Engineer: The target is an HPr family phosphocarrier protein from Clostridia, possibly one domain of it. Its sequence is: MVKREVIFRCPEDMQMKAVAMLIQKASSFRSNIWLQSGERRANGKSLLGVMSLGIQDQAELEVTAEGPDEDDALETVVAYLESSELS
The binder is a 90-residue minibinder, and this is the starting sequence: SAALEAFRRFRRALIELVEVLRERGFDLDDPDTKEALFGDEDLEDLYRRVAGPEKDEETLRRLRRVLRRFKRGEIDLEEMFDEWEEILFA
Where does the binder sit?

Analyst: Its first helix lies against target helix residues including Met16, Ala20, Met21, Ile23, Gln24, Leu47 and Met51. Binder Phe26, in the loop that follows, reaches Ile23, Gln24 and Ser27. Further along, binder Leu37 pairs through its backbone with Ser46, Leu47 and Leu48, Asp42 hydrogen-bonds to Ser46, and Arg49 lies near Arg40 and Ser52. The structures are computed, and every change in binding is a prediction, not a measurement.

Engineer: Start with Ala36Asn, in the binder's second helix. What does it do?

Analyst: It is predicted to be harmless, with affinity about level, so the starting design remains the current lead. Ala36 sits at the rim, only grazing target Lys45 and Ser46, and Asn36 does the same. The polar side chain finds no firm partner, which probably explains the flat result.

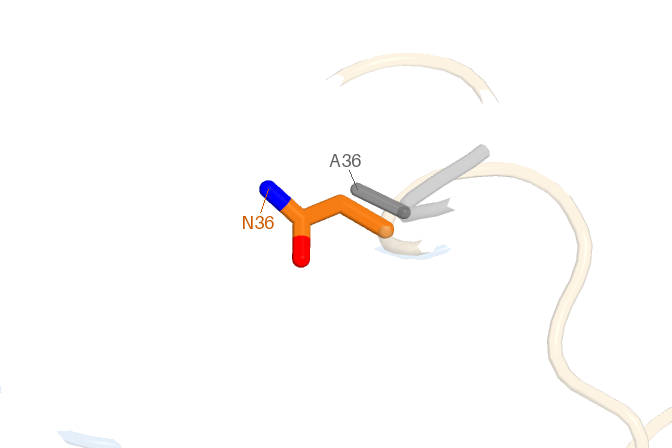
Ala36Asn close-up, with no target residue near enough to be drawn; the old side chain is gray, the new one orange, and target residues, where drawn, are blue. Only one of the repeated predictions is pictured each time, with dashes for its possible hydrogen bonds; the text goes by what most predictions agree on, which may be fewer bonds.

Engineer: Next, Leu14Met+Phe26Leu, one in the first helix and one in the loop after it.

Analyst: The pair is predicted to bind more weakly, and the current lead stays. Met14 keeps target Leu47 and adds Leu48 and Met51. Leu26, however, has no steady contact, where Phe26 had covered Ile23, Gln24 and Ser27. Losing that aromatic surface may outweigh the gain at 14, but the two mutations are not separated here.

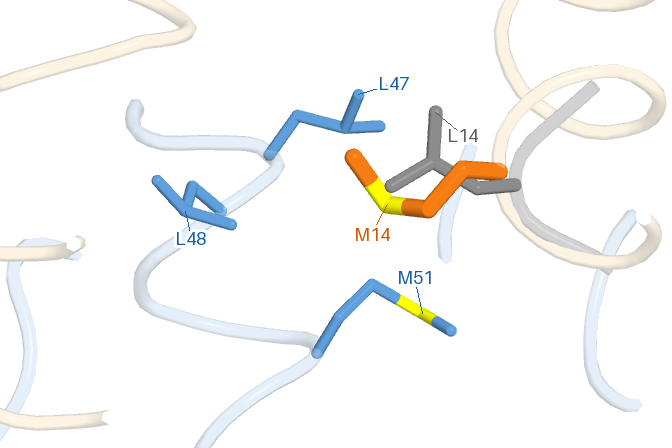
Leu14Met close-up, with target Leu47, Leu48 and Met51.

Engineer: What about Arg49Gln, in the third helix?

Analyst: Predicted affinity hardly moves, so Arg49 stays in the current lead. The arginine side chain bonds to the backbone of target Ser52 but sits beside Arg40, a like charge. Gln49 gives up the Ser52 bond and hydrogen-bonds to Arg40 instead. Relief from the repulsion may roughly offset the lost bond.

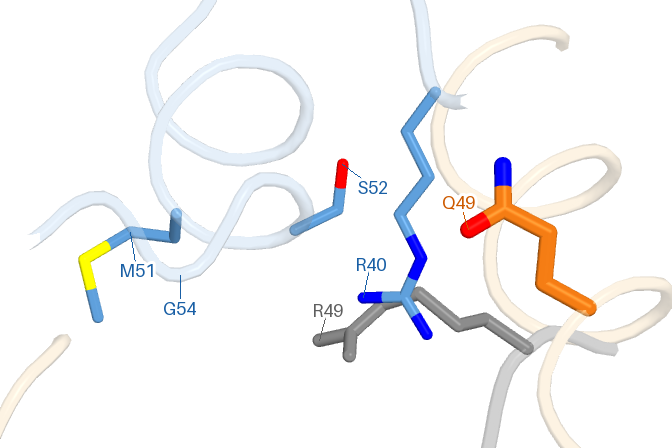
Arg49Gln close-up, with target Arg40, Met51, Ser52 and Gly54.

Engineer: Then Gly39Met, in the loop between the second and third helices.

Analyst: This candidate scores below the current lead and is dropped. Gly39 merely brushes target Leu48. Met39 brushes Asn43, Ser46 and Leu48 without settling on any of them, while neighbouring Leu37 loses its backbone hydrogen bond to Ser46. The bulkier side chain probably disturbs the loop more than it contributes.

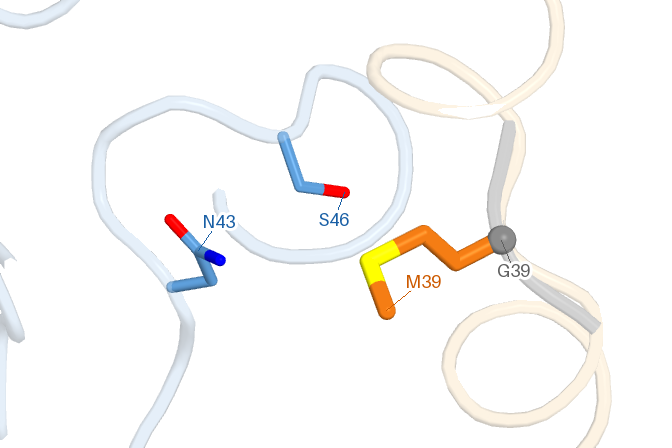
Gly39Met close-up, with target Asn43 and Ser46.

Engineer: Now Glu16Tyr+Asp42Ile, in the first and third helices.

Analyst: A large predicted loss; the current lead is unchanged. Glu16 had rested against target Met16, and Asp42 had hydrogen-bonded to Ser46 while touching Leu48 and Gly49. With both replaced, the model no longer places the binder dependably, so new contacts cannot be read. Isoleucine cannot replace aspartate's hydrogen bond, which may matter, but this candidate doesn't show which mutation does the damage.

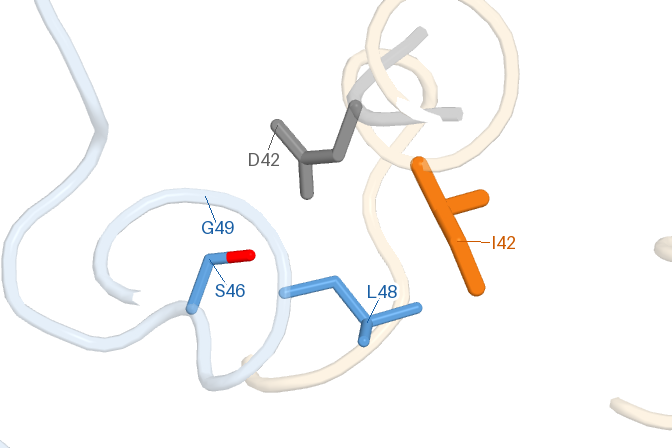
Asp42Ile close-up, with target Ser46, Leu48 and Gly49.

Engineer: Position 14 again, this time Leu14Phe alone.

Analyst: It is predicted to be harmful, so Leu14 stays. Phe14 touches more of the target than leucine does, reaching Leu48 and Met51 as well as Leu47. Yet binder Phe38 loses its contacts with Leu47 and Leu48. The larger ring probably crowds a patch that Phe38 was already using.

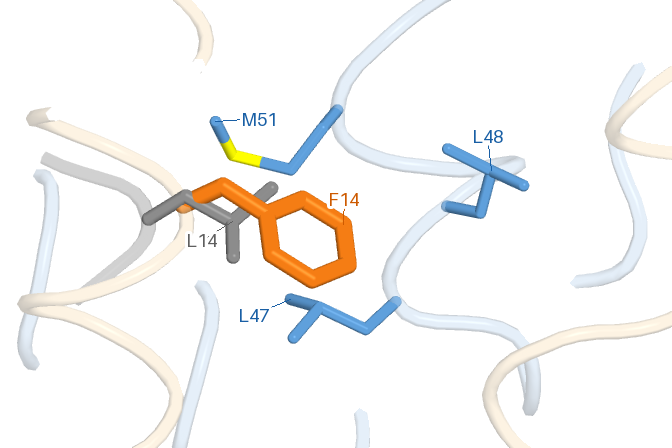
Leu14Phe close-up, with target Leu47, Leu48 and Met51.

Engineer: And Phe26Asn alone, in the loop?

Analyst: Predicted affinity decreases, and Phe26 is kept. Asn26 only grazes target Gln24, leaving Ile23 and Ser27 uncovered. Binder Leu21 also loses Ile23, and Leu37 its backbone bond to Ser46. A small polar side chain is likely a poor substitute for an aromatic ring beside Ile23.

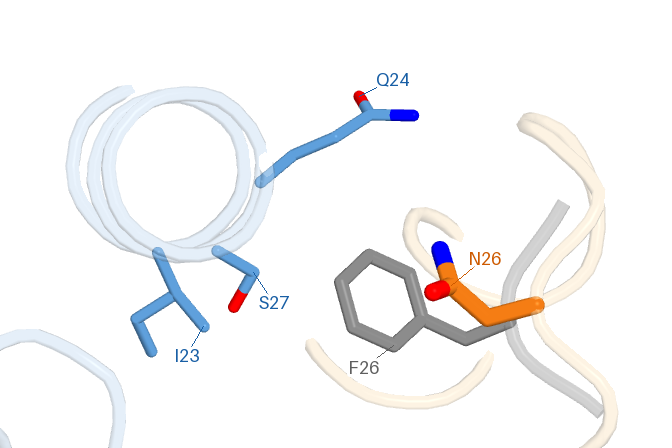
Phe26Asn close-up, with target Ile23, Gln24 and Ser27.

Engineer: Consider Leu17Ala, in the middle of the first helix.

Analyst: This one is predicted to bind more tightly, and it becomes the current lead. Leu17 had touched target Val19, Ala20, Leu47 and Met51; Ala17 keeps only Leu47. Around it, Phe10 gains Leu48 and Leu14 gains Leu48 and Met51, though Phe38 loses Leu47. The smaller side chain probably lets its neighbours sit closer to the target.

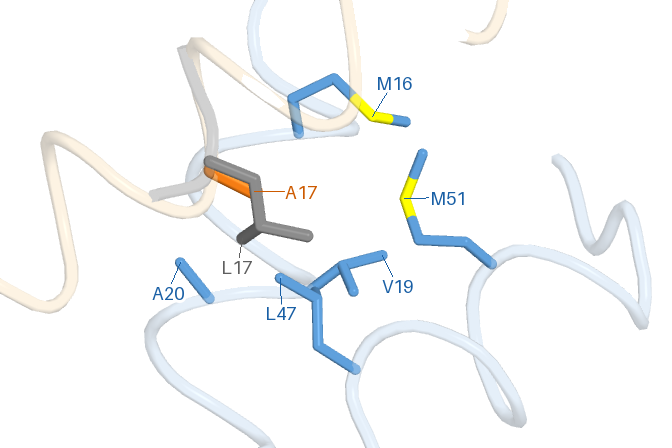
Leu17Ala close-up, with target Met16, Val19, Ala20, Leu47 and Met51.

Engineer: With Ala17 in place, try Val20Phe+Arg24Leu, further along the same helix.

Analyst: The pair scores above the current lead, and both mutations are carried forward. Val20 had touched target Ala20; Phe20 covers Met16 and the Lys17 side chain instead. Arg24 had sat near Lys17, another positive charge. Leu24 removes that clash of charges, keeps Met21 and Gln24, and adds Ala20. More greasy contact and less repulsion plausibly both help, but their shares are unknown.

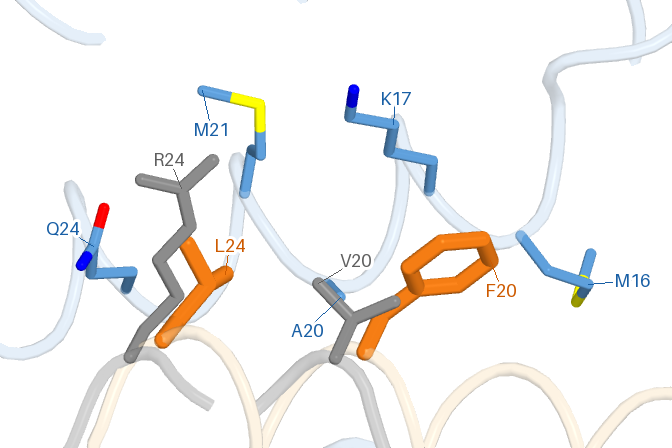
Val20Phe and Arg24Leu close-up, with target Met16, Lys17, Ala20, Met21 and Gln24.

Engineer: Next is Leu37Tyr, at the end of the second helix.

Analyst: A large predicted loss, so Leu37 remains. Tyr37 keeps the backbone bonds to target Ser46, Leu47 and Leu48, still touches Leu47 and even adds Ile23. The cost appears elsewhere: Ala13 loses Met16, Ala17 loses Leu47 and Leu21 loses Ile23. The bulky ring probably pushes the first helix out of its best fit.

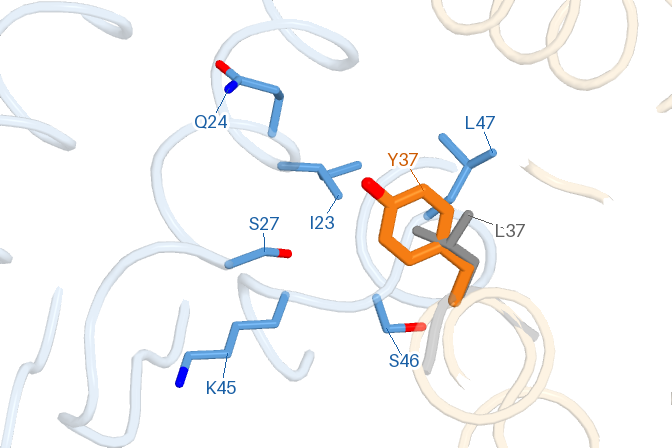
Leu37Tyr close-up, with target Ile23, Gln24, Ser27, Lys45, Ser46 and Leu47.

Engineer: Does Leu37Met+Leu43Val, in the second and third helices, behave differently?

Analyst: It too is predicted to bind more weakly, though the drop is smaller, and the current lead holds. Met37 keeps the backbone bonds but trades target Leu47 for Ile23. Val43, like Leu43, only skims Leu48. In the first helix, Phe20 swaps Met16 for Ala20 and Met21, and Ala13 loses Met16. Leucine may simply fit better at 37, but the blame cannot be divided between the two mutations.

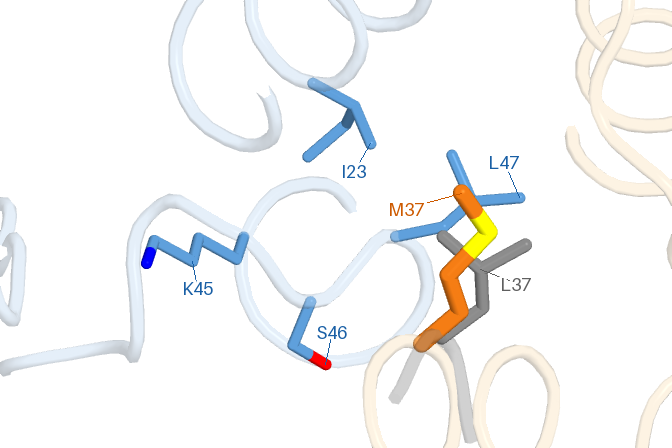
Leu37Met close-up, with target Ile23, Lys45, Ser46 and Leu47.

Engineer: Back to the first helix, with Ala13Arg.

Analyst: Predicted affinity increases, and Arg13 joins the current lead. Ala13 had touched only target Met16. Arg13 keeps that contact, forms a salt bridge with Glu12 and hydrogen-bonds to Gln15. Binder Arg9 gains a salt bridge with Glu12 too, while Leu24 loses its backbone bond to Gln24. Placing positive charge beside an acidic residue is the likely benefit.

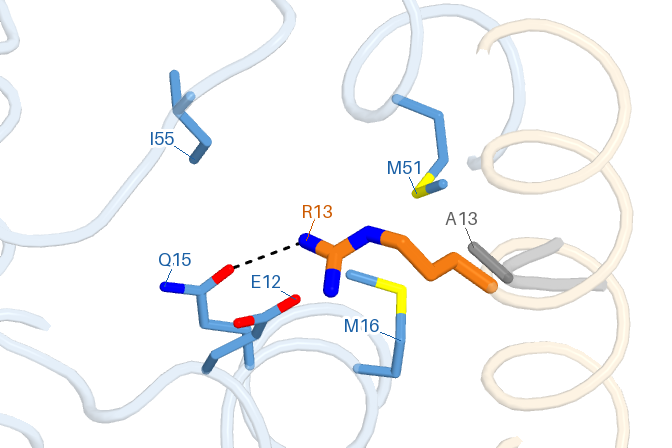
Ala13Arg close-up, with target Glu12, Gln15, Met16, Met51 and Ile55.

Engineer: What of Glu16Ile, now on its own?

Analyst: It makes no real difference to predicted affinity, so Glu16 stays. Both side chains rest against target Met16, and the glutamate has no polar partner on the target to lose. That probably makes the two interchangeable. It also shows that position 16 can do without its charge, though it leaves tyrosine there untested alone.

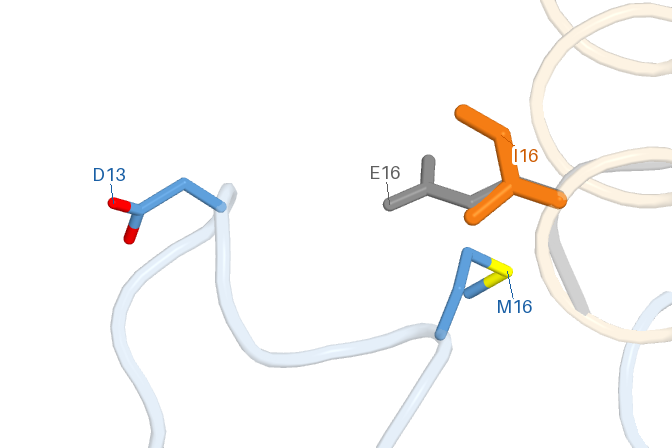
Glu16Ile close-up, with target Asp13 and Met16.

Engineer: And Ala36Gly, in the second helix?

Analyst: This is predicted to be harmless, no better and no worse, and Ala36 is retained. Gly36 grazes target Lys45 and Ser46 just as alanine does. With so little contact here, there is probably little to win or lose.

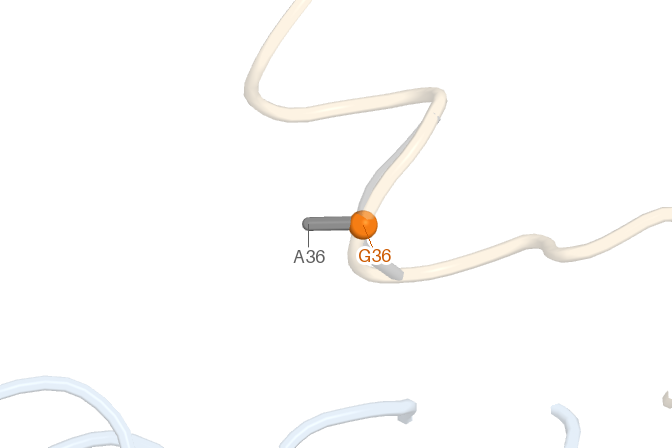
Ala36Gly close-up, with no target residue near enough to be drawn.

Engineer: Then Leu43Tyr, in the third helix.

Analyst: It is predicted to be badly harmful, and Leu43 stays. Tyr43 only skims target Leu48, as leucine does. Nearby, Leu46 gains Leu48 while Arg49 loses its packing against Arg40. These modest shifts don't explain so large a loss.

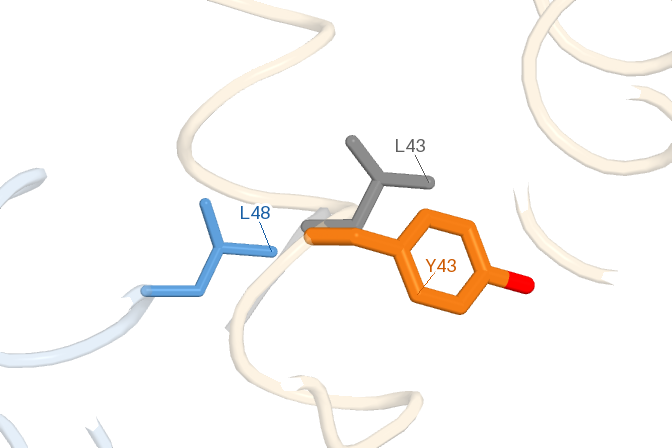
Leu43Tyr close-up, with target Leu48.

Engineer: What about Phe38Tyr, in the loop after the second helix?

Analyst: It scores level with the current lead, so Phe38 is kept. Phe38 lightly touches target Ser46, Leu47 and Leu48; Tyr38 settles more firmly on Leu47. Meanwhile Ala17 and Leu21 lose their own contacts with Leu47, so the gain and losses may cancel.

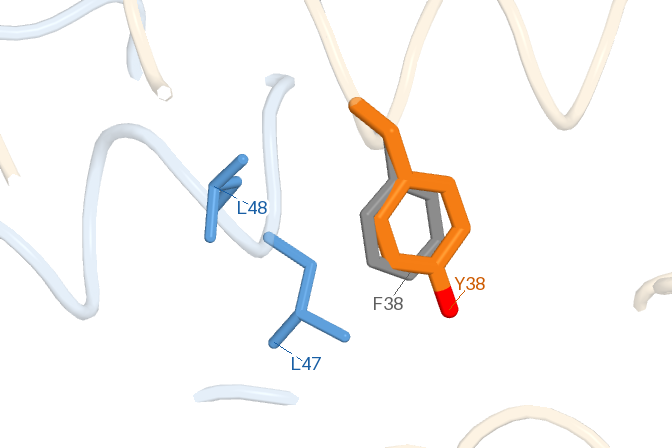
Phe38Tyr close-up, with target Leu47 and Leu48.

Engineer: Which design finishes on top?

Analyst: The one carrying Ala13Arg, Leu17Ala, Val20Phe and Arg24Leu, with a large predicted gain over the start. Its sequence is: SAALEAFRRFRRRLIEAVEFLRELGFDLDDPDTKEALFGDEDLEDLYRRVAGPEKDEETLRRLRRVLRRFKRGEIDLEEMFDEWEEILFA

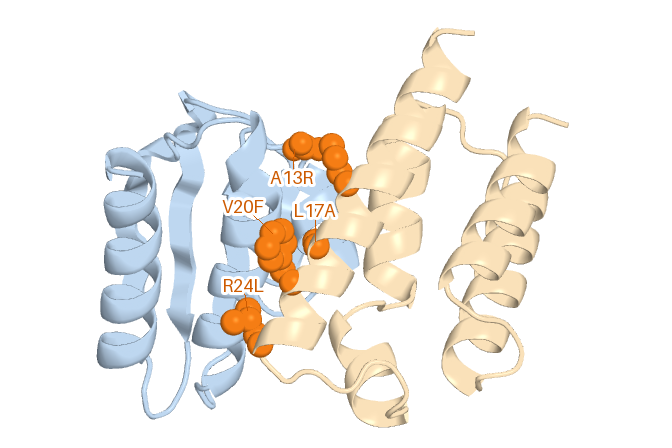
The whole final complex, target pale blue and binder pale orange, with the side chains that differ from the start as orange spheres.

Engineer: What does this target want from a binder?

Analyst: The predictions favor a first helix that lies close and is mostly greasy where it meets Met16, Ala20, Met21, Leu47 and Met51. Position 17 wants a small side chain, and 14 prefers leucine to phenylalanine. Phenylalanine at 20 and leucine at 24 do well as a pair, keeping positive charge away from Lys17. At 13, arginine suits acidic Glu12.

Keep phenylalanine at 26: asparagine is predicted to be harmful there, and leucine fares poorly in company with Leu14Met. Keep leucine at 37, where tyrosine costs a great deal and methionine belongs to a weaker pair. Glycine at 39 is preferred to methionine. Aspartate at 42 is worth keeping for its bond to Ser46, though its replacement was never tested alone.

Avoid tyrosine at 37 and 43; added bulk or extra contacts don't guarantee tighter predicted binding. Positions 16, 36, 38 and 49 tolerate the single mutations tried, which leaves some freedom there.